An aspartate in a surface loop stands out at this site on the DUF4431 domain-containing protein from Enterobacteriaceae, because both its side chain and its backbone offer polar partners to a binder. The binder here is a nanobody (VHH). All structures and binding outcomes below are computer predictions, and none has been measured.

Target sequence: MKKIIYLLLLASFHTFAMGENIYDYKNLIGYTVIAVSKIDGNFDGCDYRKPIVLENDMVLRCSSLDFGYAYYPMVVVLSKDMGKGYSIKTIIDNKVYDMEPILKSNKRH

Starting nanobody: DVQLQASGGGSVQAGGSLRLSCVASQNLSNDYILGWYRQVPGSQRERVALILDDFPHAAGSVEGRFTISRDNAKNSIYLQMNNLKPEDSAVYYCRAQGSREYWGQGTQVTVSS

Backbone model:
Amino acid sequence: MKKIIYLLLLASFHTFAMGENIYDYKNLIGYTVIAVSKIDGNFDGCDYRKPIVLENDMVLRCSSLDFGYAYYPMVVVLSKDMGKGYSIKTIIDNKVYDMEPILKSNKRH
Amino acid sequence: DVQLQASGGGSVQAGGSLRLSCVASQNLSNDYILGWYRQVPGSQRERVALILDDFPHAAGSVEGRFTISRDNAKNSIYLQMNNLKPEDSAVYYCRAQGSREYWGQGTQVTVSS
Repeated sequence: MKKIIYLLLLASFHTFAMGENIYDYKNLIGYTVIAVSKIDGNFDGCDYRKPIVLENDMVLRCSSLDFGYAYYPMVVVLSKDMGKGYSIKTIIDNKVYDMEPILKSNKRH
Repeated sequence: DVQLQASGGGSVQAGGSLRLSCVASQNLSNDYILGWYRQVPGSQRERVALILDDFPHAAGSVEGRFTISRDNAKNSIYLQMNNLKPEDSAVYYCRAQGSREYWGQGTQVTVSS
């Protein structure tokens, strides 16, 4: 009896997780994963220009106001080449967050 | 080129406080990631705190005890270290990261039990 109950619970959890990923991840079409790390500490959402500091010493900056919370979460960092720079997005606790773009190195004045 | 000069280290008993200073040879733009790292012999350097723009961040291991700040008028960054523990004993290095990265020479912090 308990084993059957556990199977049903796992199936329900699996279906829920897949459904939520579909709704949140369509904006990632054309993006490439460039890093997987963890946030150094608690993540309590995004505010404009707020730094997101990763354990691999990568530092990203939020480009929007977004609410969320996660304890030492894993972060997937994604980029898309836009010509003059890279559009950056992250996945934190199954939610997509927009980051400030990273401009390609040049000697512009 | 940016040159960084770290100071303020010393010996203190557990529970005590120290304030580290790092002076840059020129003004740093707000786009520089300024920070403090520490190293014990035989280990990799570990991030302690950083500041980008006016947003400070302390590593989880020192959160609530260490505070980074900057003073643009003095080309300086600071690390206020409170409630020091023996495991905080290390050489502390300031860092400025822009298109290139620059390190200070380090300052020793020793916390006795």

Numbering is sequential along each chain and follows no antibody scheme. The aspartate is target D40. In the starting model, binder R47 forms salt bridges with it and with target D57, while binder H57 and G60 hydrogen-bond to it. Nearby, the nanobody's CDR2 loop lies against target R49, K50, P51, V53 and R61. Each variant carries mutations in the binder and is compared with the parent, the best design up to that point.

## Variant 1: I33→W

With I33→W in CDR1, predicted affinity is essentially unchanged, and the parent is kept. Tryptophan packs against target V59 as isoleucine does, and binder L52 picks up a contact with target P51. The position appears to have room for a larger hydrophobic group, though the bulk brings no clear benefit.

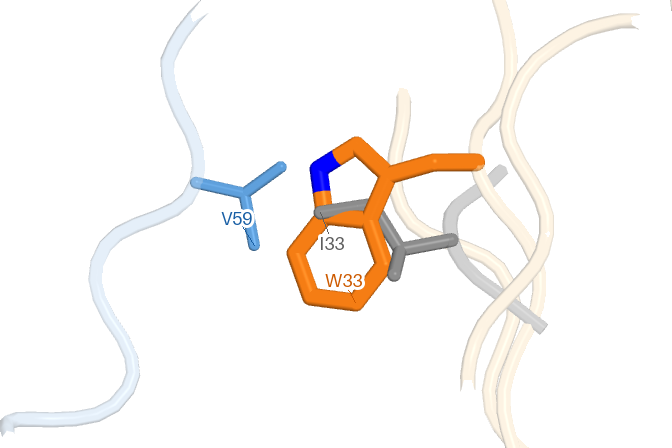
I33→W beside target V59, with the old side chain in gray, the new one in orange and target residues in blue. Only one of the repeated predictions is pictured each time, with dashes for its possible hydrogen bonds; the description keeps to bonds found in a majority of the models.

## Variant 2: D31→W and F55→I

Combining D31→W in CDR1 with F55→I in CDR2 makes predicted affinity fall sharply. In the parent, D31 only grazes target R49, whereas the F55 ring rests on R49, K50 and P51. The variant cannot be placed reliably on the target. A flat ring may suit the proline and long basic side chains better than isoleucine does, but either mutation could be responsible.

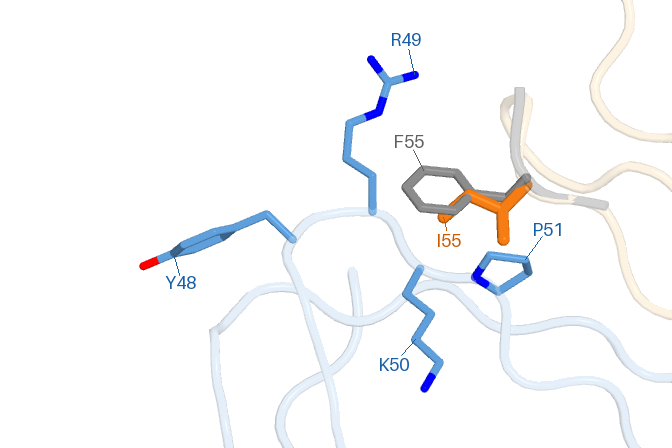
F55→I near target R49, K50 and P51, with the variant overlaid on the parent's pose.

## Variant 3: L52→Q and D53→W

The modelled interaction gets much weaker with the CDR2 mutations L52→Q and D53→W. The parent's L52 lies against target R61, and D53 forms salt bridges with R49 and R61. No dependable pose emerges for the variant. Losing an acid between arginines is a plausible cause, though the more polar residue at 52 may also contribute.

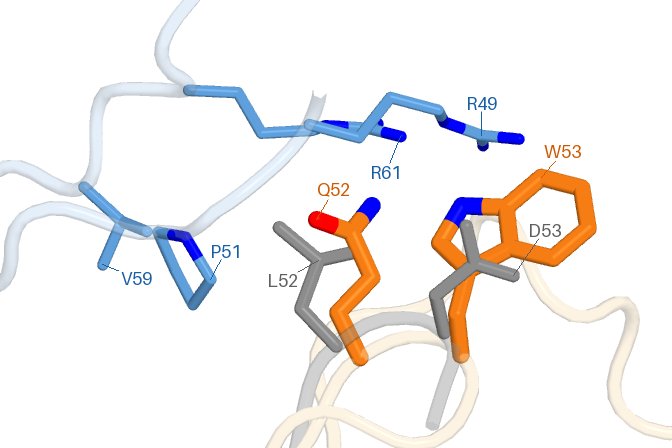
L52→Q and D53→W near target R49, P51 and R61, superimposed on the parent's pose.

## Variant 4: H57→R

H57→R in CDR2 gives a far lower predicted affinity. The histidine hydrogen-bonds to the backbone of target D40 and fits against D40 and V53, while the arginine variant has no well-defined binding mode. Although arginine could in principle pair with the aspartate, this spot seems to depend more on the shape and bonding geometry of the compact imidazole.

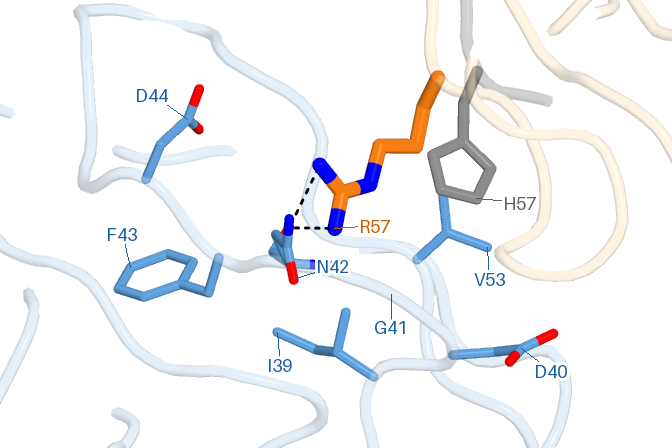
H57→R near target D40, V53 and neighboring residues.

## Variant 5: I33→Q and F55→I

When I33→Q in CDR1 accompanies F55→I in CDR2, the modelled interface deteriorates severely. The pair replaces the hydrophobic partner of target V59 with an amide and removes the ring covering R49 to P51, leaving the pose uncertain. F55→I is shared with variant 2, which casts suspicion on it without isolating its effect.

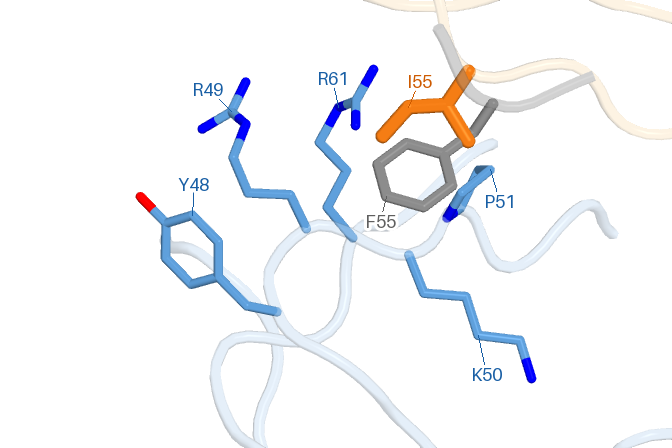
F55→I beside target R49, K50, P51 and R61.

## Variant 6: I33→V

Predicted affinity falls with I33→V in CDR1. Valine is only a methylene group smaller than the isoleucine that contacts target V59, yet the model no longer settles on a pose. Since tryptophan is tolerated here, the position probably needs enough reach to meet V59. The starting design remains the parent.

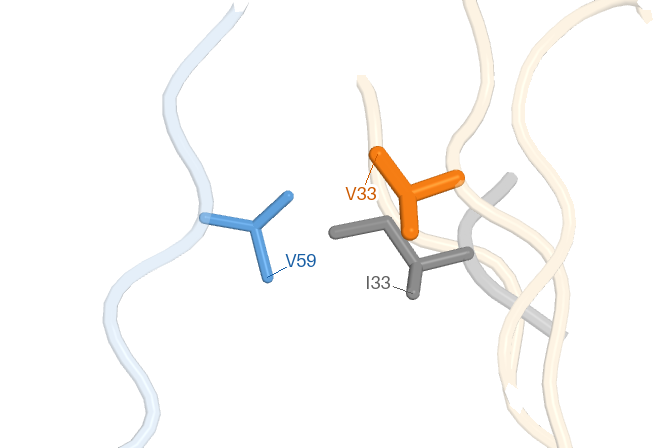
I33→V opposite target V59.

## Variant 7: Q97→Y

Q97→Y in CDR3 raises predicted affinity, and this variant becomes the parent. Neither the glutamine nor the tyrosine touches the target consistently, so the contacts do not explain the gain.

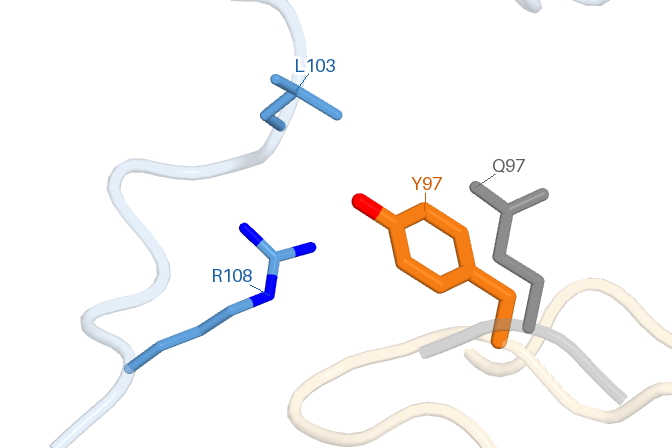
Q97→Y with target L103 and R108.

## Variant 8: H57→Y and S99→T

With H57→Y in CDR2 and S99→T in CDR3, the modelled interaction is much weaker. In the parent, H57 hydrogen-bonds to both the backbone and side chain of target D40 and also touches V53, whereas S99 has no stable partner. The variant's placement is unresolved. Tyrosine may be too long for the histidine's niche, consistent with variant 4, but an effect of S99→T cannot be excluded.

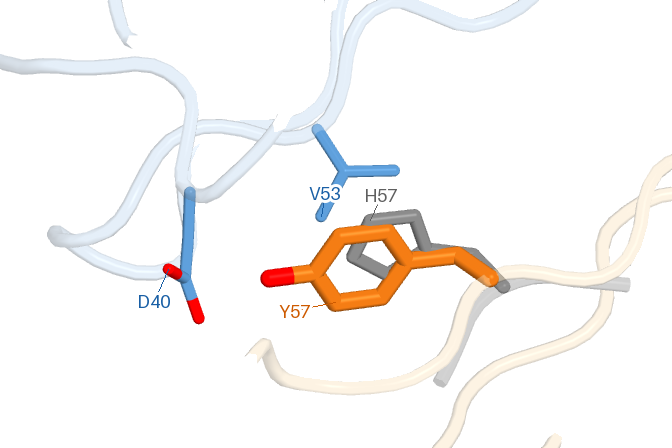
H57→Y near target D40 and V53.

## Variant 9: S99→R

The CDR3 mutation S99→R causes a steep fall in predicted affinity. The serine makes no lasting contact with the target and the variant yields no trustworthy pose, so the contacts offer no explanation. One possibility is that a long, positive side chain is unwelcome near the target's basic C-terminal tail.

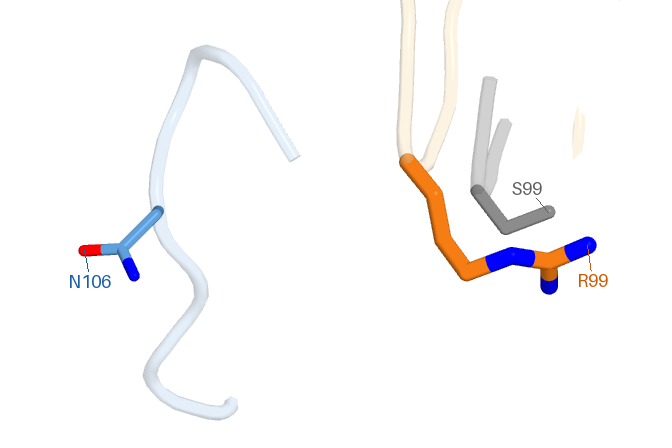
S99→R near target N106.

## Variant 10: R95→K

Predicted affinity is lower with R95→K at the base of CDR3, and the parent stays. The arginine forms a salt bridge with target D57, while lysine finds no regular partner. Keeping the charge therefore does not preserve the contact, although this alone does not show that the bridge is required.

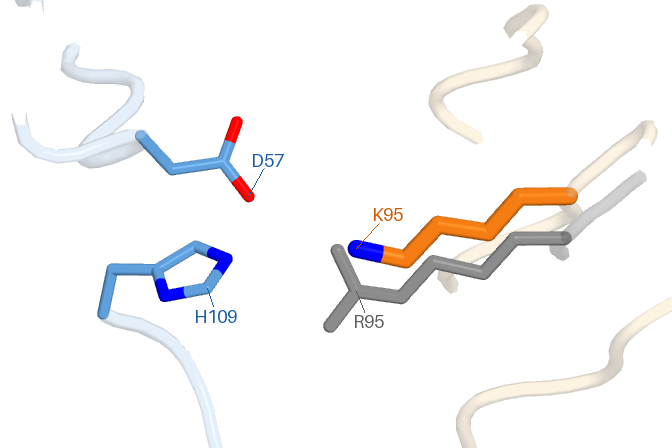
R95→K with target D57 and H109.

## Variant 11: R95→H and Y97→N

Together, R95→H and Y97→N in CDR3 leave predicted affinity about level, so neither is adopted. The bridge from position 95 to target D57 disappears, and position 97 still has no persistent contact. The nanobody shifts: its framework Y37 loses its hydrogen bond and packing with D57, while its D31 gains a salt bridge with target R49. That pairing may offset the losses, and the R95 bridge appears dispensable in this setting.

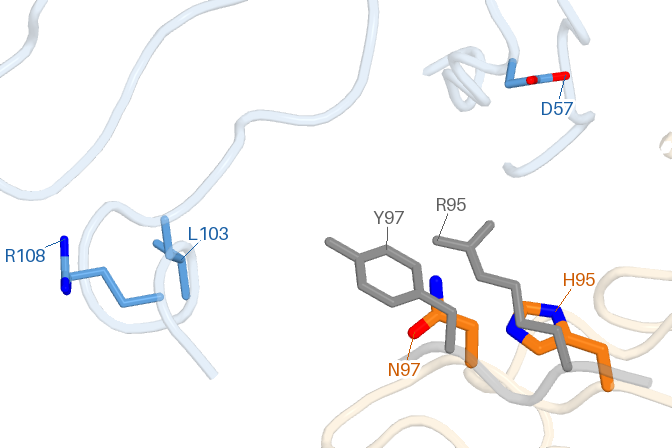
R95→H and Y97→N with target D57, L103 and R108.

## Variant 12: D53→E and R100→G

The modelled interface improves with D53→E in CDR2 and R100→G in CDR3, and both are carried forward. In the parent, D53 pairs only with target R49, whereas the longer glutamate reaches R61 as well. Position 100 stays out of steady contact before and after. The added reach is a reasonable explanation, but removing a positive charge near a basic site could also help.

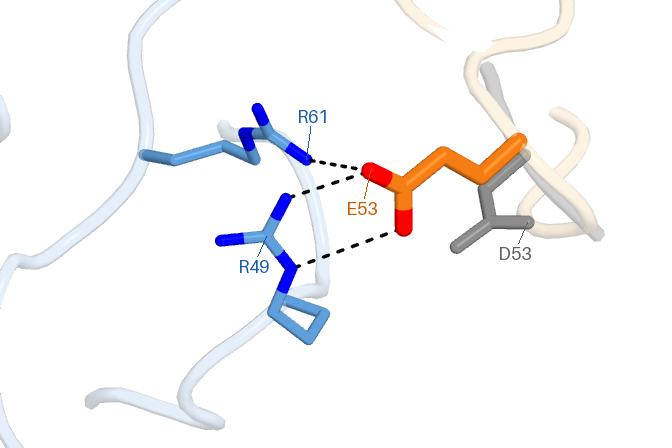
D53→E with target R49 and R61.

## Variant 13: L52→D and S99→A

Predicted affinity falls a long way with L52→D in CDR2 and S99→A in CDR3. The leucine packs against target P51 and R61. The aspartate instead forms salt bridges with R61 and R108 and a backbone hydrogen bond to R61. At 99, a glancing contact with target N106 gives way to packing against K107.

Meanwhile, binder F55 loses target R49 and K50, and binder R47 loses V53. The new ion pairs seem a poor trade for this packing, though the two mutations are not separated.

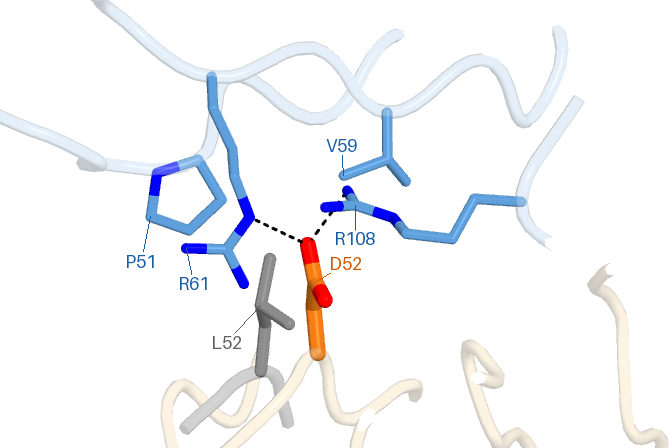
L52→D among target P51, V59, R61 and R108.

## Variant 14: L50→I and R95→T

L50→I in CDR2 and R95→T in CDR3 make the modelled interaction stronger, giving a new parent. Isoleucine keeps the leucine's hydrophobic contact with target V53, while threonine gives up the bridge to D57. The pose moves, bringing binder I33 against target L103 and binder Y97 against K104. This added packing may account for the gain, which cannot be assigned to either mutation alone.

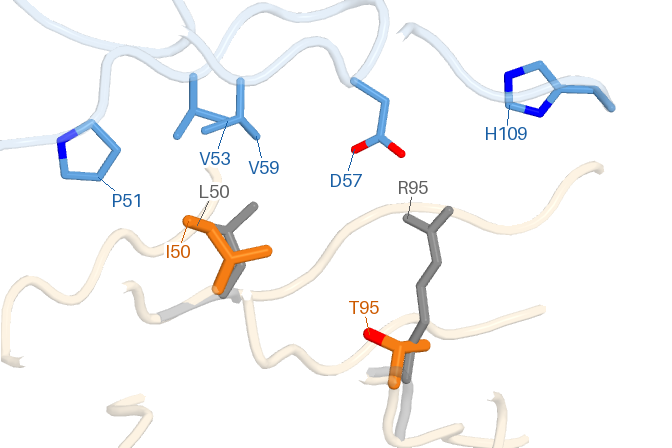
L50→I and R95→T with target P51, V53, D57 and V59.

## Variant 15: I33→L and Y97→F

The modelled interface deteriorates with I33→L in CDR1 and Y97→F in CDR3. Leucine retains target V59 and L103 and adds I102, and binder I50 gains P51. However, the ring at 97, now without its hydroxyl, moves from target K104 to L103, and binder Y37 loses its hold on D57. The extra hydrophobic contacts apparently do not make up for these changes.

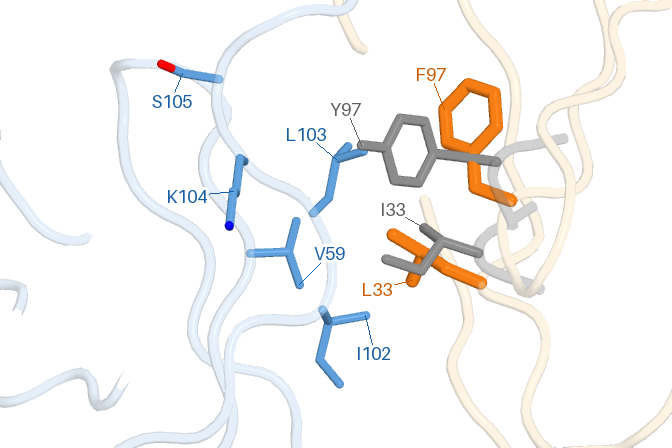
I33→L and Y97→F with target V59, I102, L103 and K104.

## Variant 16: E53→P

With E53→P in CDR2, predicted affinity is much lower. The parent's glutamate forms a salt bridge with target R61, but proline does not engage the target. In the shifted pose, binder F55 loses R49, Y97 trades K104 for L103, and L52 meets I102. Loss of the acid probably matters, as variant 3 suggests, and proline may also distort the loop.

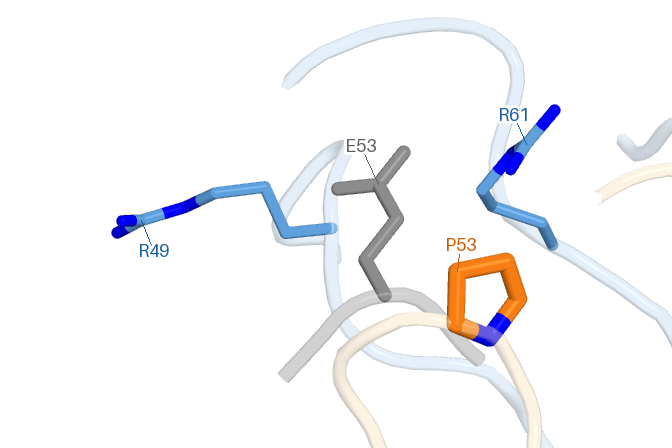
E53→P near target R49 and R61.

## Variant 17: F55→Y and Y97→L

F55→Y in CDR2 with Y97→L in CDR3 greatly weakens the modelled interaction. Tyrosine at 55 keeps target K50 and P51 but loses R49, and leucine at 97 fails to retain K104. The nanobody also shifts, separating its Y37 from target D57. Keeping a ring at 55 is not sufficient here, although either mutation could drive the loss.

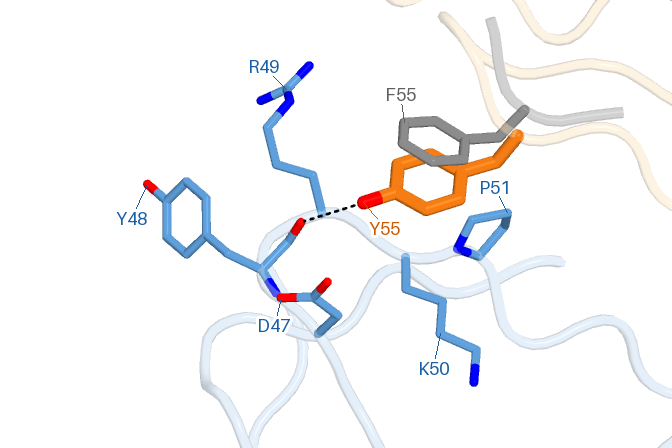
F55→Y beside target R49, K50 and P51.

## Variant 18: F55→E and A59→Y

Predicted affinity falls heavily with F55→E and A59→Y, both in CDR2. The parent's F55 covers target R49 to P51, and A59 just brushes D40. No convincing pose is found for the variant. Glutamate complements the nearby charges but probably cannot replace the ring's packing, and tyrosine at 59 may crowd the D40 loop.

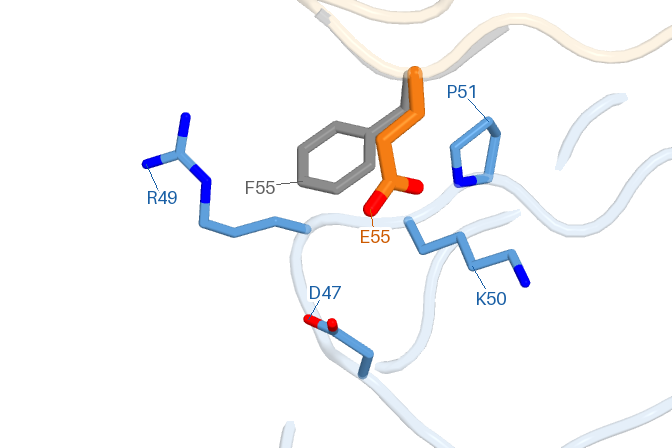
F55→E near target R49, K50 and P51, overlaid on the parent's pose.

## The resulting design

Variant 14 is the best design overall, carrying L50→I, D53→E, R95→T, Q97→Y and R100→G. Its predicted affinity is far higher than that of the starting nanobody, and its interface is modelled with confidence.

Final sequence: DVQLQASGGGSVQAGGSLRLSCVASQNLSNDYILGWYRQVPGSQRERVAIILEDFPHAAGSVEGRFTISRDNAKNSIYLQMNNLKPEDSAVYYCTAYGSGEYWGQGTQVTVSS

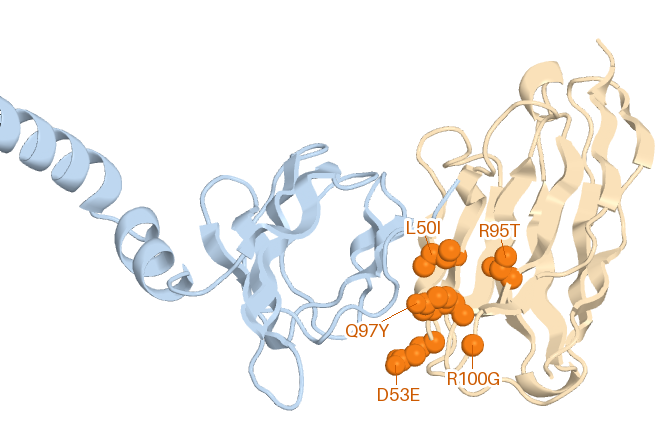
The final complex, with the target in pale blue, the binder in pale orange and side chains that differ from the start as orange spheres.

## What the target asks of a binder

Around target D40 and D57, the predictions favor a precise polar network. Binder H57 and the G60 backbone hydrogen-bond to D40, R47 bridges both aspartates, and Y37 hydrogen-bonds to D57. Of these, only H57 is tested by mutation. Arginine at 95 can be given up in some combinations.

Along the target's basic stretch, they favor phenylalanine at binder position 55 over R49 to P51, leucine at 52 against P51, and an acid at 53 within reach of R61. Hydrophobic residues complete the interface: isoleucine at 50 on target V53, isoleucine at 33 on V59 and L103, and tyrosine at 97 against K104.

The predictions argue against valine at 33, proline at 53, arginine at 57 or 99, and lysine at 95. Replacing L52 or F55 also looks risky, though those mutations appear only in pairs. In these models, adding a complementary charge does not pay when it comes at the expense of close packing.